# Reviewing a minibinder against a trigger factor C-terminal domain

This site poses a problem of mixed chemistry. Its helices present a long run of leucine, isoleucine, valine and methionine side chains, interspersed with lysines and glutamates, so a binder has to cover nonpolar surface while leaving charged groups with water or a partner. The target is the Trigger factor C-terminal domain-containing protein from the Patescibacteria group, and the starting binder was a helical miniprotein of 78 residues.

Target sequence: MDQTQLQQNIVKELGLEELNEGTQKEILAKMTESVLKRITVNVLEKLSEPDLNEFEKMQQAGNAEAVDNFLKSKIENYEQVVQDTIIQFKEEMKDTIQTLKKDLV

Starting binder sequence: RKEKKEVEEAEKSSKNGGGGSSPEEIAELLIKVLDKIEKENDEEIEAILPPDNLEKILEFMFEQVGKKIIDLLYPPKQ

Backbone model:
């Protein structure tokens, strides 16, 4: 599939093809930002309080490489947590859109 | 005067009925849901870490996971 078709696949998967292109792009951008924040929550909540303190110090120092290594070492299945969060967010959006398409009965 | 356009806008008055879901109504509600989710996530992040750094924390997280977000939201081949 082409990249254009892949973008239209997510629009179709979500049931947004009836919306104008500008609105589709706005929703997709908001989804990207929302999932980033949810990943942030899910990752940080897995850290113990001492690990959160260490994370904050490295983040304040601007040491992105140290933060990456730290998160990978402290969070069991760090990559899985990230992946699952994105997949679950996508499914939640699909369910939400389907609910919005159906009025309350 | 383009009455066809104005007629279409007048027909969107059904968006006020609350019984049907027009594409624009769905979009507005979905955007409100996403904004609510973002606000809830902001509050949760701030409860975990001091709020002064929210923007910086998100910048760090995007550097870590941004490629995975794009790849999984927009799968290149499925």
């Amino acid at each position: 599939m082409d990249q254009t078709q892949l973008q239209q696949n997510i629009v179709k998967e979500l049931g947004l093809e009836e919306l104008n292109e500008g609105t589709q792009k706005e929703i997709l951008a908001k989804m990207t930002e929302s999932v980033l924040k949810r990943i942030t929550v899910n990752v940080l909540e897995k850290l113990s309080e001492p690990d959160l303190n260490e994370f904050e110090k490295m983040q304040q120092a601007g040491n992105a490489e140290a933060v990456d290594n730290f998160l990978k070492s402290k969070i069991e299945n760090y990559e899985q947590v990230v992946q699952d969060t994105i997949i679950q967010f996508k499914e939640e959006m699909k369910d939400t859109i389907q609910t919005l398409k159906k009025d309350l009965v | 005067r383009k009455e066809k356009k104005e007629v279409e806008e007048a027909e969107k008055s059904s968006k006020n009925g609350g019984g049907g879901s027009s594409p624009e109504e769905i979009a507005e509600l979905l955007i409100k849901v996403l904004d609510k989710i973002e606000k809830e996530n902001d509050e949760e992040i701030e409860a975990i870490l001091p709020p002064d750094n929210l923007e910086k924390i998100l910048e760090f997280m995007f550097e870590q996971v941004g490629k995975k977000i794009i790849d999984l939201l927009y799968p290149p081949k499925q």

All structures and binding effects described here came from computational prediction, and none was measured. A script chose the mutations, always in the binder, and each design was built on and compared with the best one so far, called the reference.

## The charged middle of the site and the binder's tail

Design 1 combined E38D and P76Y. On the binder's second helix, E38 formed a salt bridge with target K37 while lying against the like-charged target E33, and P76 in the tail grazed target L6. The pair was predicted to be tolerated, without a gain, and was not kept. D38 retained both the salt bridge and the acidic neighbor, and Y76 found no lasting partner, suggesting that a shorter acid could do the same job.

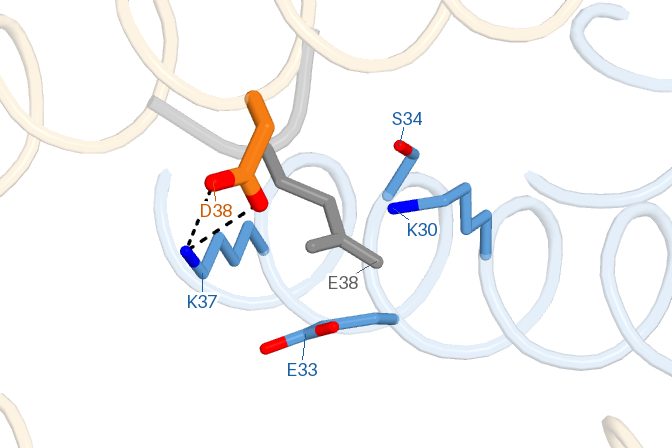
E38D is shown with target K30, E33, S34 and K37, with the old side chain gray, the new one orange and target residues blue. In every panel, a dashed line is a polar contact in that particular model; the description keeps to bonds found in a majority of the models.

Design 2 introduced F62L and P75G. F62, on the third helix, rested against target L36, while P75 only brushed target L6 and K90. This combination was computed to be favorable and became the reference, carrying both mutations forward. L62 still met target L36, and G75 made a backbone hydrogen bond to target K90. Glycine may have freed the tail to settle there, although its effect could not be separated from that of L62.

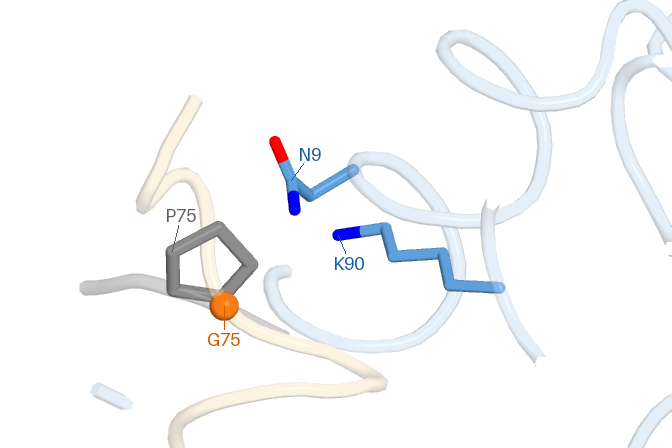
P75G is shown beside target N9 and K90.

Design 3 made L34K and E38K. L34 had nestled among target I27, K30, M31 and M93, and E38 had paired with target K37. The prediction was severely damaging, and the reference stood. K34 kept only target K30, K38 had no stable contact, and the binder shifted on the target. Placing a charge in a largely nonpolar pocket and reversing the charge of a salt-bridge partner were both plausible causes.

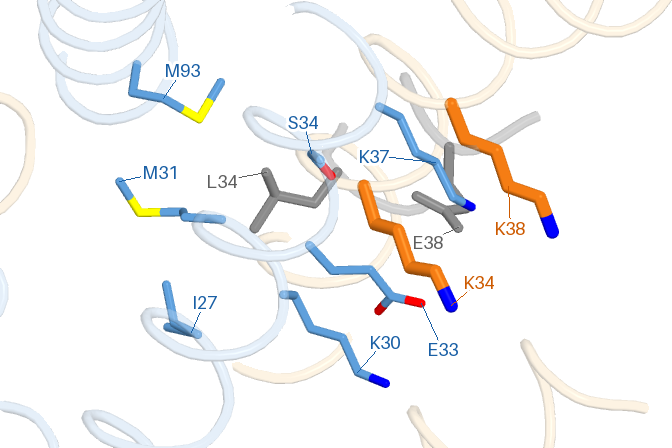
L34K and E38K are shown among target I27, K30, M31, E33, K37 and M93.

## The end of the third helix and outlying positions

Design 4 paired Q64V with L73I. Q64 lay at the fringe of target A64, D68 and Y78, and L73 leaned on target K90, with a backbone hydrogen bond to it. The design was computed to be unfavorable and was dropped. V64 packed against target A64 and D68, and I73 reached target I10 and I86 while keeping the hydrogen bond. Both new residues branch at the beta carbon, which helices tend to disfavor, and this may have outweighed the added packing.

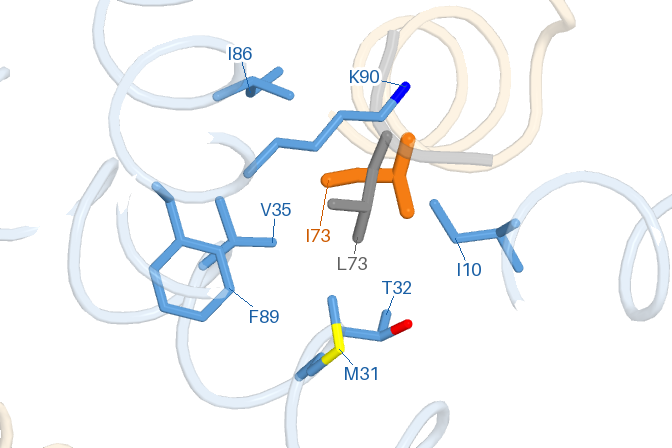
L73I is shown with target I10, M31, I86, F89 and K90.

In design 5, G17A altered a first-helix residue that skimmed target V105, and K77R altered a tail residue with no consistent partner. The computed effect was neutral, so neither was retained. A17 made no steady contact, and R77 only grazed target E13, K90 and K94. These changes were probably too peripheral to matter.

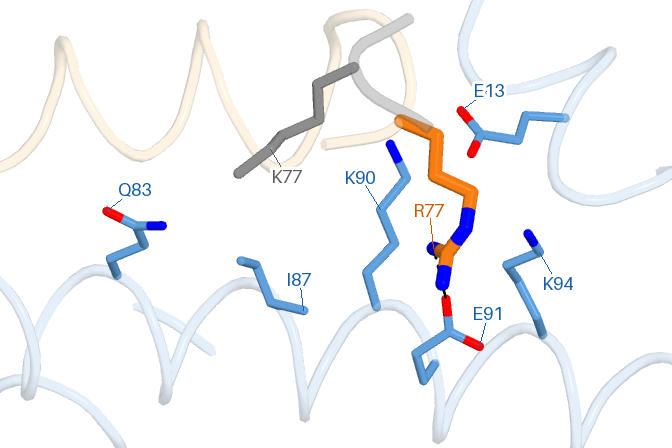
K77R is shown with target E13, K90, E91 and K94.

Design 6 carried N16H and L72I. N16 had made slight contact with target V105, while L72 lay on target Q83 and I86 and made a backbone hydrogen bond to target K90. The mutations were predicted to be tolerated, leaving the reference unchanged. H16 had no lasting contact, and I72 preserved the leucine's interactions while adding target I87. Beta branching was therefore apparently acceptable at some places on this helix.

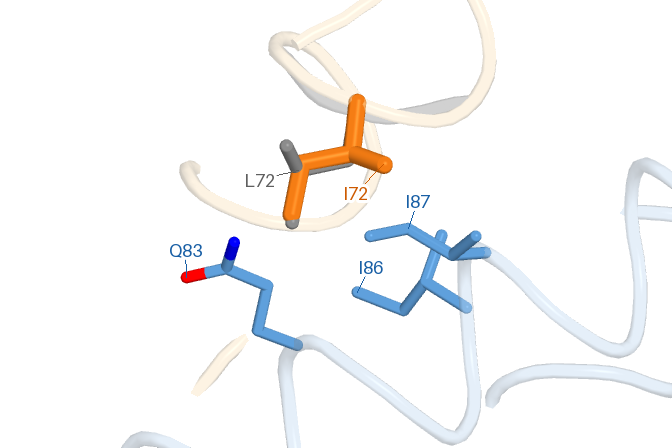
L72I is shown against target Q83, I86 and I87.

Design 7 combined I48M and L73R. I48, on the second helix, touched target V41, E45 and L52, and L73 sat against target K90. Together they were computed to be strongly unfavorable and were discarded. M48 exchanged target L52 for L44. R73 left target K90 to hydrogen-bond with target T32 and the backbone of target L28, while binder Y74 lost its own bond to that backbone. Arginine may have disrupted its neighbor's arrangement, though M48 could also have contributed.

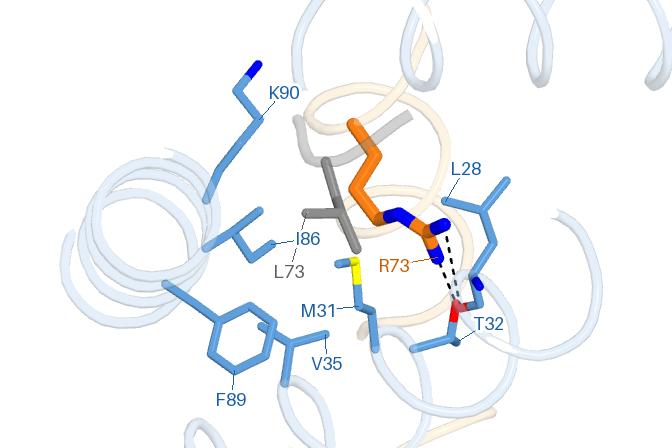
L73R is shown with target L28, M31, T32, V35 and K90.

## The middle and far end of the second helix

Design 8 made E38Q and I45K. Both original residues contacted target K37, E38 through its salt bridge and I45 through packing that extended to target V41. The pair was predicted to be damaging and was not adopted. Q38 hydrogen-bonded to target S34 and the backbone of target K30, and K45 kept the old packing partners but brought its positive charge close to target K37. That lysine thus lost an acidic partner and gained a repelling one, which the new hydrogen bonds probably could not offset.

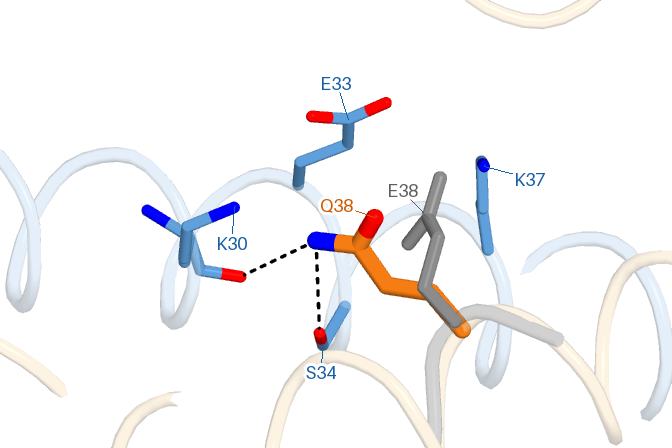
E38Q is shown with target K30, E33, S34 and K37.

Design 9 joined L34I, in the pocket of target I27, K30, M31 and M93, with I48W, where isoleucine had met target V41, E45 and L52. The computed result was unfavorable, and the reference stayed. I34 lost target I27 and M31, whereas W48 kept its predecessor's partners and added target L44. Isoleucine's shape may have suited the pocket less well, but a cost from the bulky tryptophan could not be excluded.

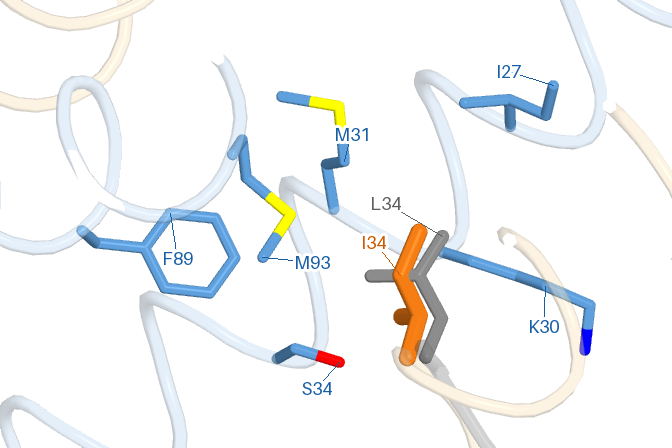
L34I is shown among target I27, K30, M31 and M93.

Design 10 changed the same pocket leucine through L34M and added I57W, replacing a third-helix residue that touched target F55 and Q59. Predicted to be damaging, it was set aside. M34 reached all the leucine's partners. W57 contacted target T40, L44 and F55 but not Q59, and binder N53 lost its hydrogen bond to target Q59. Crowding by tryptophan or the greater flexibility of methionine might have been responsible, but the contacts did not settle which.

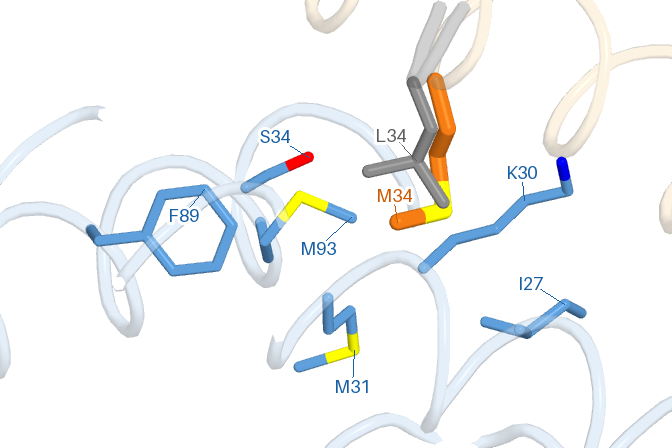
L34M is shown with target I27, K30, M31, F89 and M93.

## The nonpolar faces of the paired helices

Design 11 introduced L30F and L62I. L30 lay against target I27, I97 and L100, and L62 against target L36. The pair was computed to make little difference and was not kept. F30 extended its reach to target M31, M93 and T96, while I62 stayed on target L36. Binder L34 lost target M93, so the ring may have partly taken over surface that was already covered.

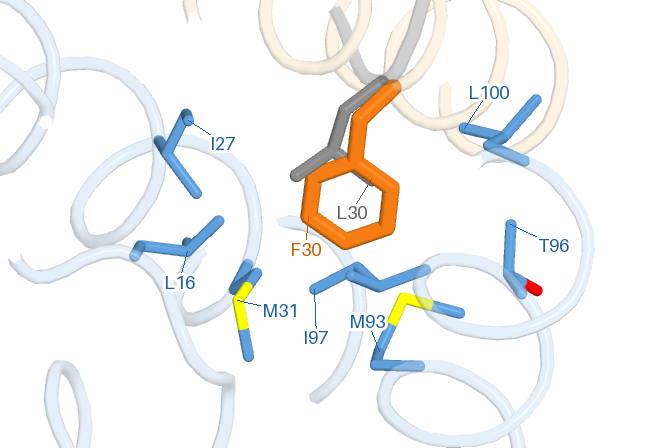
L30F is shown among target I27, M31, M93, T96, I97 and L100.

Design 12 replaced that same leucine through L30I and added V65I, where valine had touched target I39 and V82. These mutations were predicted to be tolerated, and the reference remained. I30 held target I27 and I97 but lost L100, and I65 added target L36. Both positions seemed to accept modest nonpolar variation, although a loss and a gain might have cancelled.

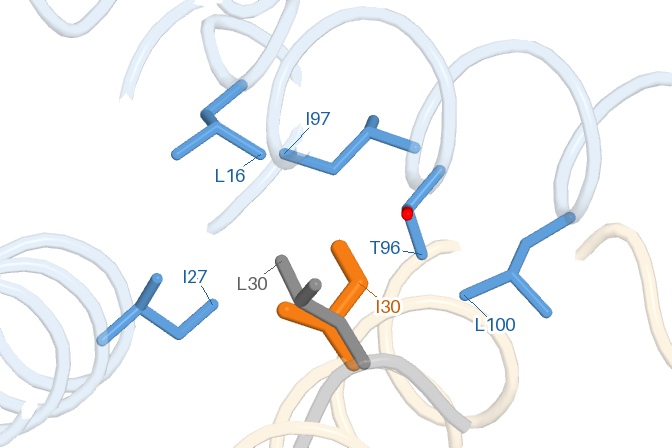
L30I is shown with target I27, T96, I97 and L100.

Design 13 combined G20W and I69Y. G20, in a loop, lightly touched target K101 and L104, whereas I69 was seated among target V35, L36, I39 and I86. The design was computed to be highly unfavorable and went no further. W20 merely grazed target L104. Y69 left target V35, L36 and I39 and lay along target E79, V82, Q83 and I86. The likeliest reading was that tyrosine did not fit the aliphatic pocket, though losing a flexible loop glycine may have added a cost.

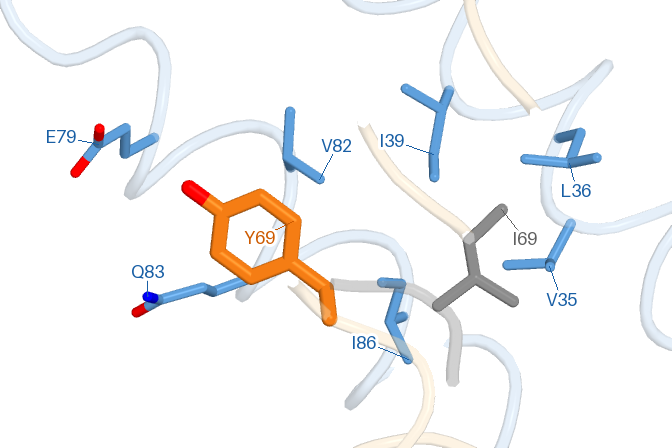
I69Y is shown with target V35, L36, I39, E79, V82, Q83 and I86.

## The start of the second helix and the patch around target T40 and L44

Design 14 made S21R and L58V. S21 touched target L104 and shared a backbone hydrogen bond with it, and L58 rested on target L36, K37 and T40. The predicted effect was neutral, and neither mutation was carried on. R21 formed a salt bridge with target D103 and a hydrogen bond to the backbone of target L100, while V58 lost target T40. The new polar contacts may simply have compensated for those given up.

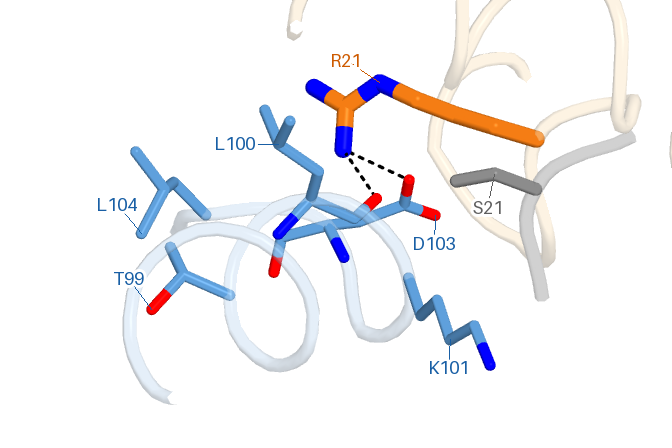
S21R is shown beside target L100, K101, D103 and L104.

Design 15 revisited L30F, this time with L58Q. The leucines had covered target I27, I97 and L100, and target L36, K37 and T40, respectively. The combination was predicted to be tolerated but did not displace the reference. F30 again spread onto target M31, M93 and T96, as binder L34 lost target I27 and M93. Q58 kept target L36 and K37 and hydrogen-bonded to target T40, which suggested that a polar group was acceptable here when it had a partner.

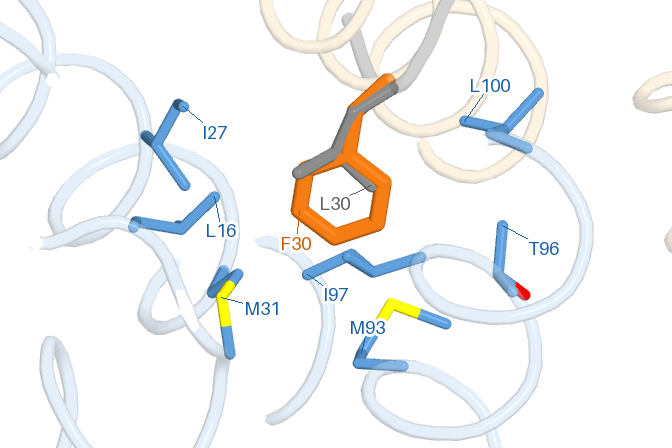
L30F is shown with target L16, I27, M31, M93, I97 and L100.

Design 16 paired P23M with L49V. P23, at the start of the second helix, touched target E18, and the loop residue L49 lay against target L44 and E56. The pair was predicted to be advantageous and became the reference. M23 reached target L16, L19 and K101 as well as E18, and binder I26 gained target L100, while V49 only skimmed target L44, L52 and E56. Methionine's coverage of additional nonpolar surface was the more apparent explanation, but neither mutation was tested alone.

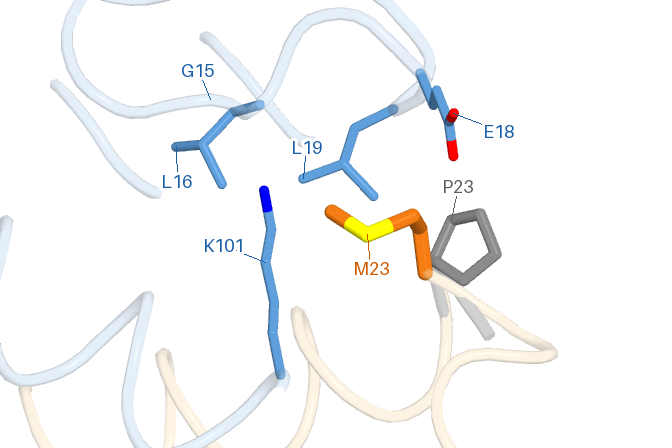
P23M is shown with target G15, L16, E18, L19 and K101.

## The whole interface

Design 16 was the best overall, carrying P23M, L49V, F62L and P75G. It was computed to be favorable relative to the starting binder, and its interface was predicted with confidence.

Final binder sequence: RKEKKEVEEAEKSSKNGGGGSSMEEIAELLIKVLDKIEKENDEEIEAIVPPDNLEKILEFMLEQVGKKIIDLLYGPKQ

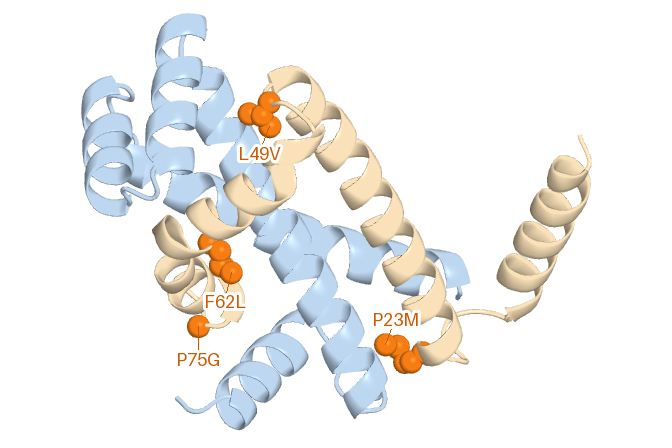
The final complex is shown with the target pale blue, the binder pale orange and the side chains that differ from the start as orange spheres.

The predictions favored two helices with well-fitted nonpolar faces. On the binder's second helix, that meant leucine at 34 against target I27, M31 and M93, with isoleucines at 45 and 48 over target V41. On the third, it meant isoleucine at 57 against target F55, isoleucine at 69 among target V35, L36 and I39, and leucine at 73 beside target K90. They also favored an acid at binder position 38, either glutamate or aspartate, facing target K37. Binder positions 30, 62 and 65 accepted other nonpolar residues, and 58 accepted valine or glutamine.

Because mutations came in pairs, these preferences remained inferences. The predicted gains came with methionine at binder position 23 alongside valine at 49, and with glycine at 75 alongside leucine at 62. The predictions disfavored designs with positive charge at binder positions 34, 38, 45 or 73, large aromatic rings at 48, 57 or 69, or beta branching at both 64 and 73. Even conservative replacements of binder L34 appeared only in poorer designs. Extra contacts alone were a poor guide, and the predictions favored extending the edges of the interface while preserving its aliphatic pockets and the charge pairing at target K37.